Biochemist: Our target is a DUF4221 domain-containing protein from Tannerella: MKQFCLILAGVLMVLSCSHEKKVTEKKKSPEAIIGMEKDTLSIDLDDTSLPHYHTLAAFSLNTNDYLIGYNDQTHALDVFDFTNGVVRDIKLYREGRQAVAGEINELYATSLDSIWILADKTVYLFDTAGIIHEKHELTVDEGEYIINTSNYSNASIRLYFNAHSQSMYYVTLKMGDEPIFYINEADLRQGKHKKIVLPYTGAEQGVGHLYGWMQHPNVTYHFPLVIYNFPFNSNVYTIDLHSGIVKTYGADSRYTRNTASETHSATMEDWYRHLIENVHFYEVNYDLYRKRYYRLHVNGIDFTAGMAIDKQLFKKQLFLTVFDQDLNVIDEFPLSNDTYNLNGGWGVFEKGFFIIKDHPNAEFPDDDKMRYDVFRFG

The starting design is a 69-residue minibinder: MEKLDVDEAMELFDEMMDEVIDELDEDEFEETFEEIKEEVMENTDDEDKPAVEYFILNKHEYYYFKRKR

Folding the sequences together gives this model.
Amino acid sequence: MKQFCLILAGVLMVLSCSHEKKVTEKKKSPEAIIGMEKDTLSIDLDDTSLPHYHTLAAFSLNTNDYLIGYNDQTHALDVFDFTNGVVRDIKLYREGRQAVAGEINELYATSLDSIWILADKTVYLFDTAGIIHEKHELTVDEGEYIINTSNYSNASIRLYFNAHSQSMYYVTLKMGDEPIFYINEADLRQGKHKKIVLPYTGAEQGVGHLYGWMQHPNVTYHFPLVIYNFPFNSNVYTIDLHSGIVKTYGADSRYTRNTASETHSATMEDWYRHLIENVHFYEVNYDLYRKRYYRLHVNGIDFTAGMAIDKQLFKKQLFLTVFDQDLNVIDEFPLSNDTYNLNGGWGVFEKGFFIIKDHPNAEFPDDDKMRYDVFRFG
Amino acid sequence: MEKLDVDEAMELFDEMMDEVIDELDEDEFEETFEEIKEEVMENTDDEDKPAVEYFILNKHEYYYFKRKR
């Protein structure tokens, strides 16, 4: 008997001595075939609302899709009811007993009755009437700083509130020769605080200045999981807050590089060049309605000297990766060029994964609408 | 006190940027950003300079796109 793996391997190995063999085996798993459906939707803006938001919360309630965005031009929360086509605002005060001090850094909401905002080191619980029901100063240990969703390099570091335990989750950075990220848990009823070091398995050599602005992890939650990834690499990590078990998930793109190059420079010019030339992986978003996850990322492109930075950055293409409930990659989709704002403005609705259509390099008229696409997968 | 800690330095940086951001074109932005960064850094306690520089640099994209709004 000749080796039967040699007969199969002989077909591949006889032909594998040539590159011709590589092109004959591109069959995808029959269990991973999914379709992508896309709806284009819009909502009318009022006089002061914005066509996109970086600091936002998206949720569905009783089949209605809502977006709450911080409007820094008016110091307000803009509330979009996408089902009824209505936008309104919740004014925030700068002074007095109901004041929110400082810039709004994060939002967390899963209903209209309980809107959490983080400003500086303080979390505030609002209702839709704009009444502050709770105000808590978060514990930040000496030498640590709260880090939040960043507009730079689009790292998303989400605020999370667990209503069952009444605990707020937030991320701090301890600066030093080797920076350390912590997941903080603040029990808002008992006043207890604890921290868990964010594990650096396989990615820790990239923390610091080696990856320019790609220094912060993306951090999201599917309790009891903390889900994190680094913008410079395609891998996804979880830590289970109950068990302490850490897992690593390979999540390579089939279209792009899967690791950014290193840089040893700390200049702004070199960091923009690095951002333009490299892949950049965004956060992993949990879809509780379909029990799936979604991740966006962009490819690297050649840097063009003398061209405006934003014009180059927005030449990059978005890619959408779909994961099953176990964080296995199911499929990946290149998205349309010149369509979406690459600096945030996406989330999960009951009707699908949405991305706001507000590409700054597109020629479209000023209009009175926020436009978005909603994606669903088979 | 003449020297700033991290929180004071970042508040000063944001105040200085907010005063000018609406008036800057793209060429003016890079020069002004660097000038404001240097002024804030000069007024920052030496032990806090690495953290302040880190946070200022990580705000560059935010202000770049805020200018365009």

How does it sit?

Structural biologist: These structures and outcomes are all computed, not measured. The binder's helix 3 supplies most of the interface. Its Tyr54 hydrogen-bonds to target His216, Phe55 rests against target Tyr145, and Phe65 meets target Leu313 and Phe314. From helix 1, Asp7 forms a salt bridge with target Lys121, while Glu26 on helix 2 reaches target Ala308 and Ile309.

Biochemist: What does Asn58Met + His60Tyr do in helix 3?

Structural biologist: It comes out behind the starting design in the prediction. Asn58 touches target Tyr152, while His60 lies against target Trp213 and Met268 and hydrogen-bonds to Tyr272. A bulkier tyrosine may fit poorly there, but the mutant cannot be placed reliably, and either mutation could be responsible.

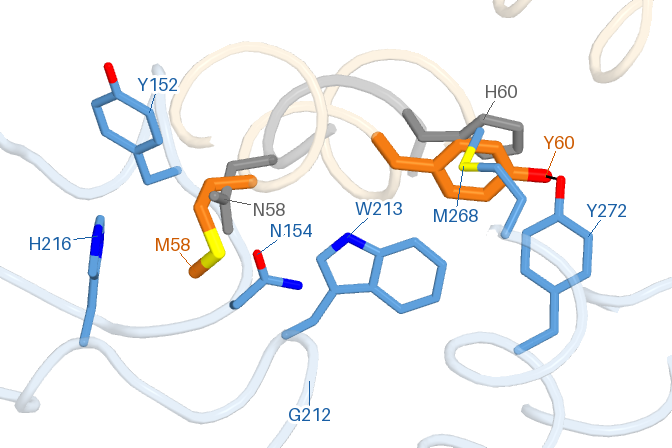
Asn58Met + His60Tyr near target Tyr152, Trp213 and Tyr272, with old side chains gray, new ones orange and target residues blue. Dashes in these pictures mark polar contacts in a single prediction; the discussion ignores those that don't recur across predictions.

Biochemist: And Asn58Trp alone?

Structural biologist: The modelled interface improves, making this the best design so far. Where asparagine meets target Tyr152, tryptophan spreads across target Asn154, Trp213, Gln215, His216 and Trp271. Its broad ring probably fills space that asparagine leaves empty.

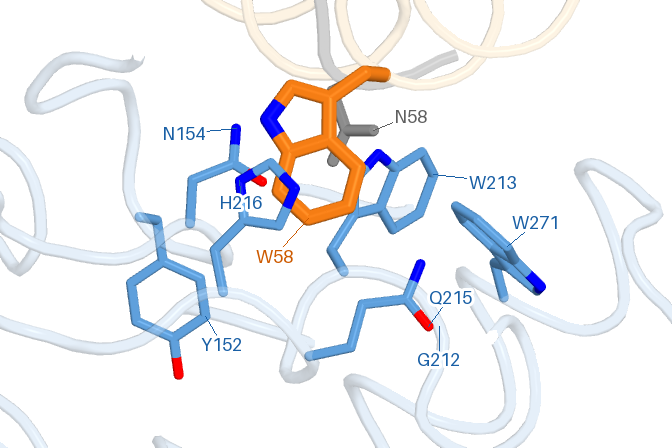
Asn58Trp among target Asn154, Trp213, His216 and Trp271.

Biochemist: What about adding Phe55Asp + Tyr64Ile?

Structural biologist: That mutant is far less likely to bind, by the model. Phe55 covers target Tyr145 and Leu173, and Tyr64 hydrogen-bonds to target Asp310. No dependable pose emerges for the mutant, but a charge against that greasy patch and the loss of tyrosine's hydroxyl could both be costly.

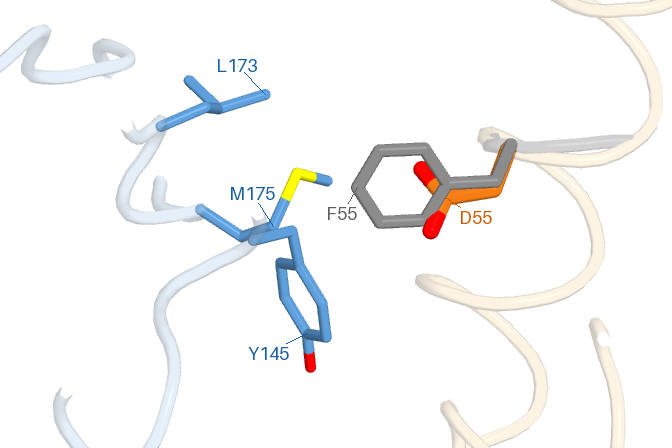
Phe55Asp, overlaid on the earlier design's pose, beside target Tyr145, Leu173 and Met175.

Biochemist: How does Tyr54His + His60Ile fare?

Structural biologist: It is predicted to be strongly deleterious. Tyr54 leans on target Met175 and hydrogen-bonds to Gln215 and His216, while His60 bonds to target Tyr272. The new contacts are uncertain, though histidine has a shorter reach than tyrosine and isoleucine's side chain cannot hydrogen-bond.

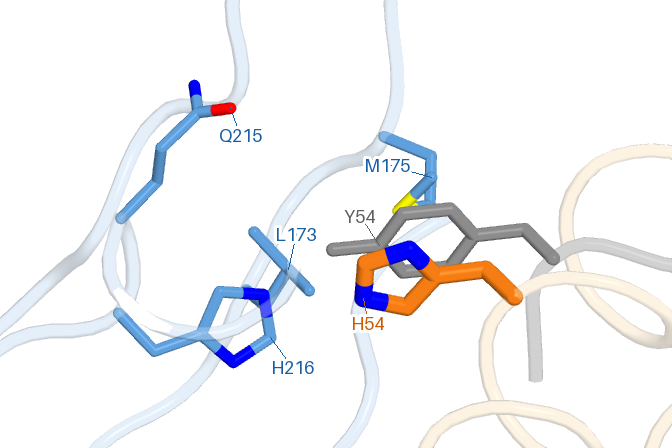
Tyr54His beside target Met175, Gln215 and His216.

Biochemist: And Phe55Tyr + Leu57Asp + Tyr62His?

Structural biologist: This comes out behind in the prediction, with no trustworthy placement. Leu57 nestles against target Ala266, Met268 and Trp271, a nonpolar surface that probably suits aspartate poorly. However, the mutant also adds a hydroxyl to the ring facing target Tyr145 and replaces Tyr62, which hydrogen-bonds to target Glu103, so the cause is unresolved.

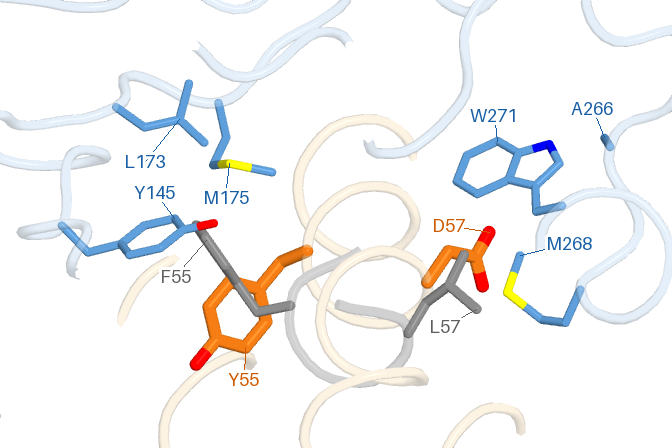
Leu57Asp and Phe55Tyr with target Tyr145, Leu173, Met268 and Trp271.

Biochemist: What happens with Ala51Glu + Trp58Arg + Glu61Leu?

Structural biologist: The combination is predicted to be beneficial, and all three are kept. Glu51 settles against target Met175, which alanine only grazes. Arg58 gives up tryptophan's broad coverage but hydrogen-bonds to target His216. Leu61 trades glutamate's hydrogen bonds with target Ser153 and Asn154 for hydrophobic contact with Trp213, Tyr272 and Leu275. Binder Glu30 also gains a hydrogen bond to target Tyr272. Burying leucine may help, but no single mutation can take the credit.

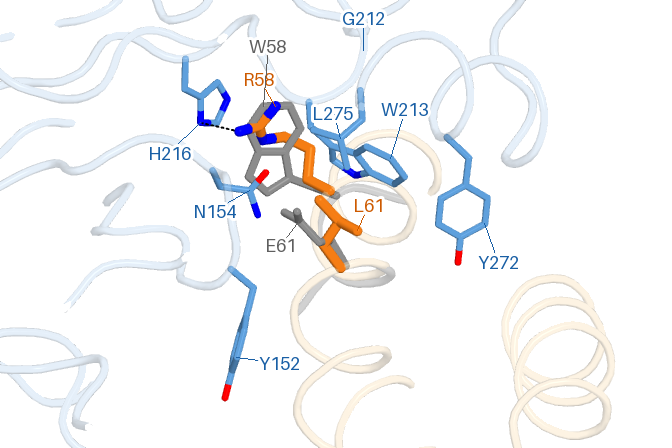
Glu61Leu and Trp58Arg among target Trp213, His216, Tyr272 and Leu275.

Biochemist: From there, what does Phe55Gly do?

Structural biologist: The modelled interface deteriorates sharply, and the binder's position becomes uncertain. Glycine has no side chain to replace the ring lying on target Tyr145 and Leu173, and its flexibility may also loosen helix 3. As a lone mutation, it shows that position 55 matters to the prediction in its own right.

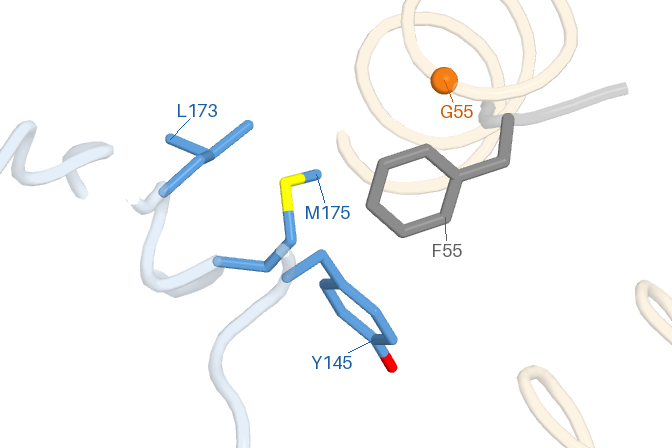
Phe55Gly beside target Tyr145, Leu173 and Met175.

Biochemist: What about Leu57Met + Tyr62Lys?

Structural biologist: It is more likely to bind, by the model, and becomes the best design so far. Met57 preserves the backbone hydrogen bond to target Trp213 and contact with Met268 and Trp271, while also reaching Ala266. Lys62 forms a salt bridge with target Glu103, which Tyr62 by now only brushes. Flexible packing, charge pairing or both could explain the gain.

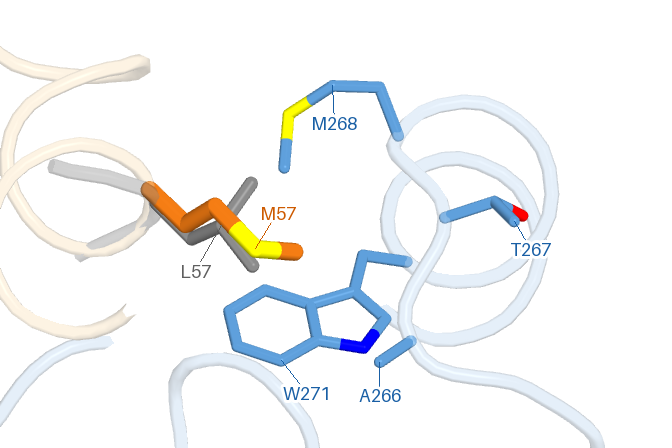
Leu57Met against target Ala266, Met268 and Trp271.

Biochemist: And Arg69Gln, at the binder's C-terminus?

Structural biologist: That is predicted to be neutral, so arginine stays. Arg69 makes a salt bridge with target Asp72, which glutamine hardly reaches. A charge pair at a chain end is often mobile and exposed to water, which may be why losing it matters so little.

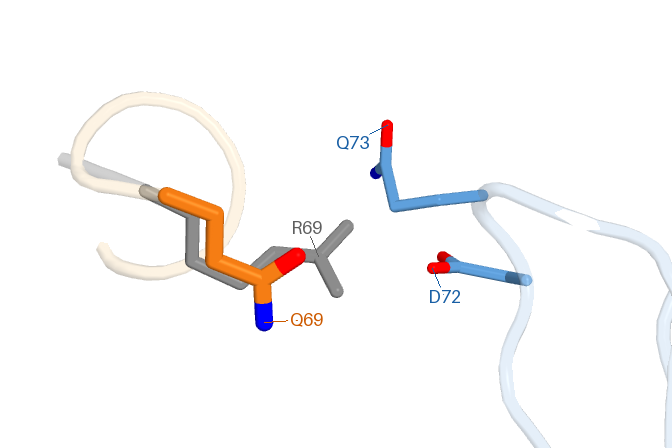
Arg69Gln near target Asp72 and Gln73.

Biochemist: How does Glu51Tyr + Glu53Lys compare?

Structural biologist: The mutant is less likely to bind, by the model. Glu51 hydrogen-bonds to target Tyr145 and rests on it and Met175. Tyrosine keeps that packing, adds target Lys174, and bonds instead to the backbone of target Gly143 and Met175. Position 53 has no lasting contact with the target in either form. Elsewhere, binder Asp7 loses its salt bridge with target Lys121. That loss or the charge reversal might contribute, but with other contacts gained, the explanation remains open.

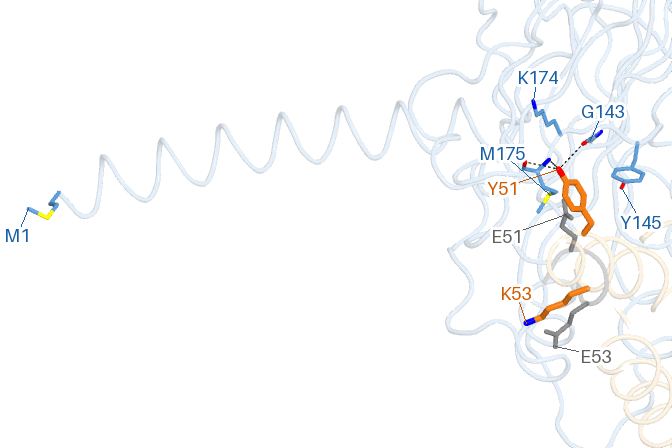
Glu51Tyr + Glu53Lys with target Gly143, Tyr145, Lys174 and Met175.

Biochemist: What happens with Phe55Leu?

Structural biologist: It is predicted to be deleterious. Leucine still meets target Tyr145 but lacks phenylalanine's contact with Leu173. Since leucine is both nonpolar and comfortable in a helix, this suggests that the size and flat shape of the ring matter too.

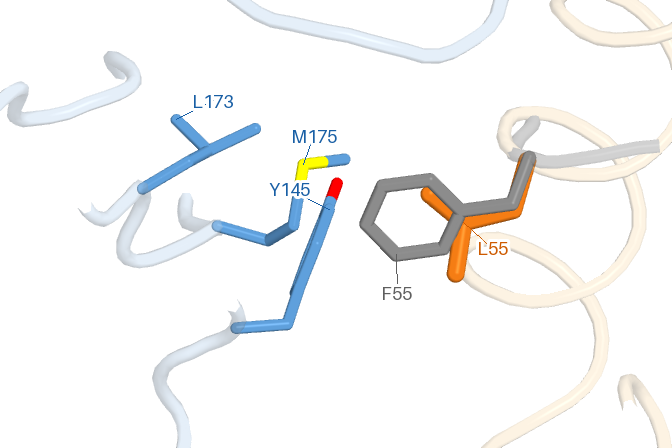
Phe55Leu next to target Tyr145, Leu173 and Met175.

Biochemist: And Glu51Asn + Arg69Gln?

Structural biologist: The pair comes out about level in the prediction, and neither mutation is kept. Asn51 stays against target Met175 but gives up the hydrogen bond and packing with Tyr145, while Gln69 drops the salt bridge to target Asp72. Those interactions therefore appear dispensable.

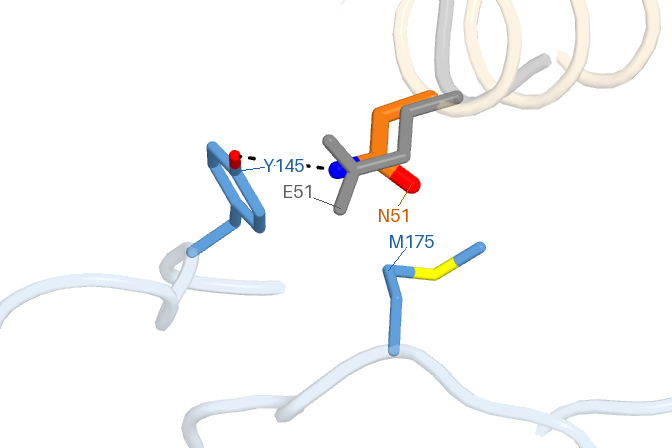
Glu51Asn beside target Tyr145 and Met175.

Biochemist: What does His60Asn + Lys68Leu do?

Structural biologist: The modelled interface improves, and both mutations join the best design so far. Like histidine, Asn60 fits against target Trp213, Met268 and Tyr272 and hydrogen-bonds to that tyrosine. Leu68 replaces a salt bridge to target Asp310 with simple packing. Binder Tyr64 gains contact with target Ile309, and binder Glu26 bonds to the backbone of that isoleucine. Binder Glu30 loses its hydrogen bond to target Tyr272 but meets Met268. Helices 2 and 3 may be seating more snugly, though the two mutations' effects cannot be separated.

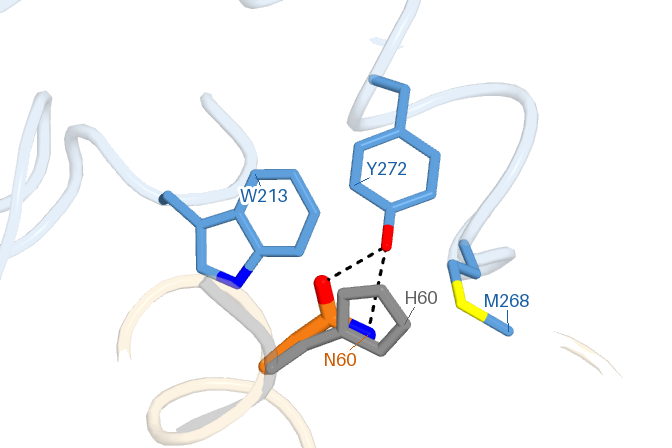
His60Asn among target Trp213, Met268 and Tyr272.

Biochemist: How about Phe29Val, in helix 2?

Structural biologist: It comes out far behind in the prediction. Phe29 only skims target Tyr272, and valine makes no consistent contact, so direct interactions explain little. Nearby, however, binder Glu26 lets go of target Ala308 and Ile309, and binder Glu30 leaves target Met268, although binder Arg67 gains a salt bridge to target Asp310. The large ring may support the binder's own fold and hold helix 2 in place, and valine is also a poorer helix former.

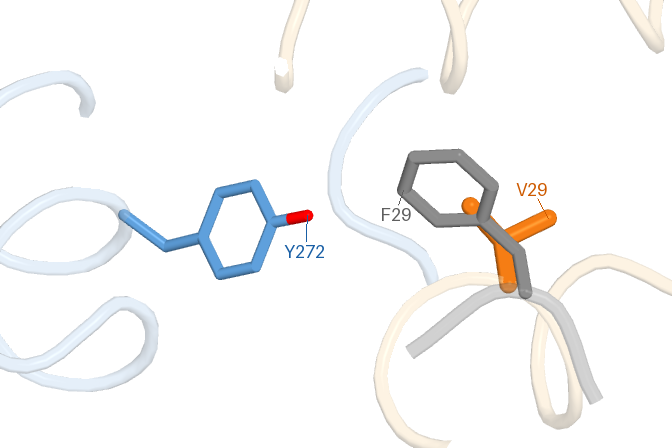
Phe29Val near target Tyr272.

Biochemist: And Arg58Tyr + Leu61Asn + Tyr64Met?

Structural biologist: The modelled interface deteriorates greatly. Tyr58 exchanges arginine's hydrogen bond to target His216 for one to the backbone of Gly212, and lies against Trp213, His216 and Trp271. Asn61 touches only target Asn154, abandoning leucine's place among Tyr152, Trp213, Tyr272 and Leu275. Met64 remains against target Ile309 and Asp310 but loses tyrosine's hydrogen bonds to them. Because position 58 accommodates tryptophan in an earlier design, the mutations at 61 and 64 seem the likelier causes, though neither is isolated.

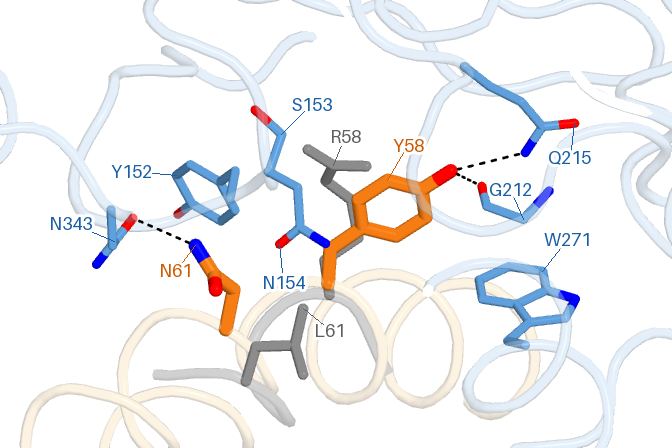
Arg58Tyr and Leu61Asn with target Tyr152, Asn154, Gly212 and Trp271.

Biochemist: Which design is best overall?

Structural biologist: It is the one carrying Ala51Glu + Leu57Met + Asn58Arg + His60Asn + Glu61Leu + Tyr62Lys + Lys68Leu. It comes out far ahead of the start in the prediction, with a confidently modelled interface. Its sequence is: MEKLDVDEAMELFDEMMDEVIDELDEDEFEETFEEIKEEVMENTDDEDKPEVEYFIMRKNLKYYFKRLR

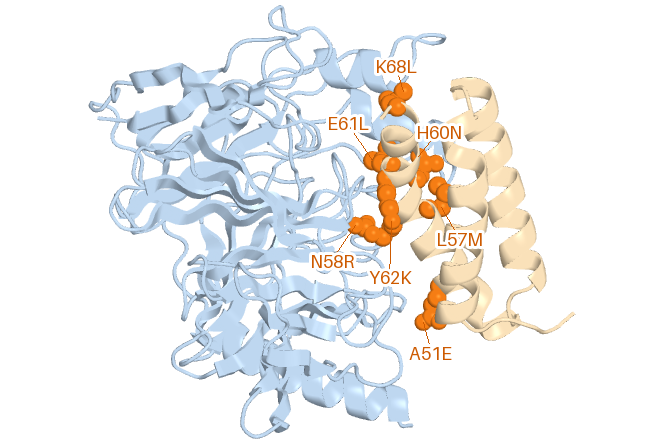
The whole final complex, with the target pale blue, the binder pale orange and side chains that differ from the start as orange spheres.

Biochemist: So what does this target want from a binder?

Structural biologist: The predictions favor an interface carried by helix 3, with nonpolar side chains on the target's greasy patches. That means phenylalanine at 55 across target Tyr145 and Leu173, methionine or leucine at 57 against target Met268 and Trp271, and leucine at 61 among target Trp213, Tyr272 and Leu275. Binder Phe65 covers target Leu313 and Phe314, though no mutant tests it.

Around these, the favored design places hydrogen-bonding groups: Tyr54 and Arg58 toward target His216, a compact Asn60 toward target Tyr272, and Tyr64 toward target Ile309 and Asp310. Lys62 supplies a positive charge opposite target Glu103. Position 58 also has room for tryptophan. Many of these preferences come from combined mutations, so they remain inferences.

The predictions argue against shrinking Phe55 or swapping Phe29 for valine, and more tentatively against polar side chains at 57 and 61 or nonpolar ones at 60 and 64. They are largely indifferent to the hydrogen bond from Glu51 and the terminal salt bridge from Arg69.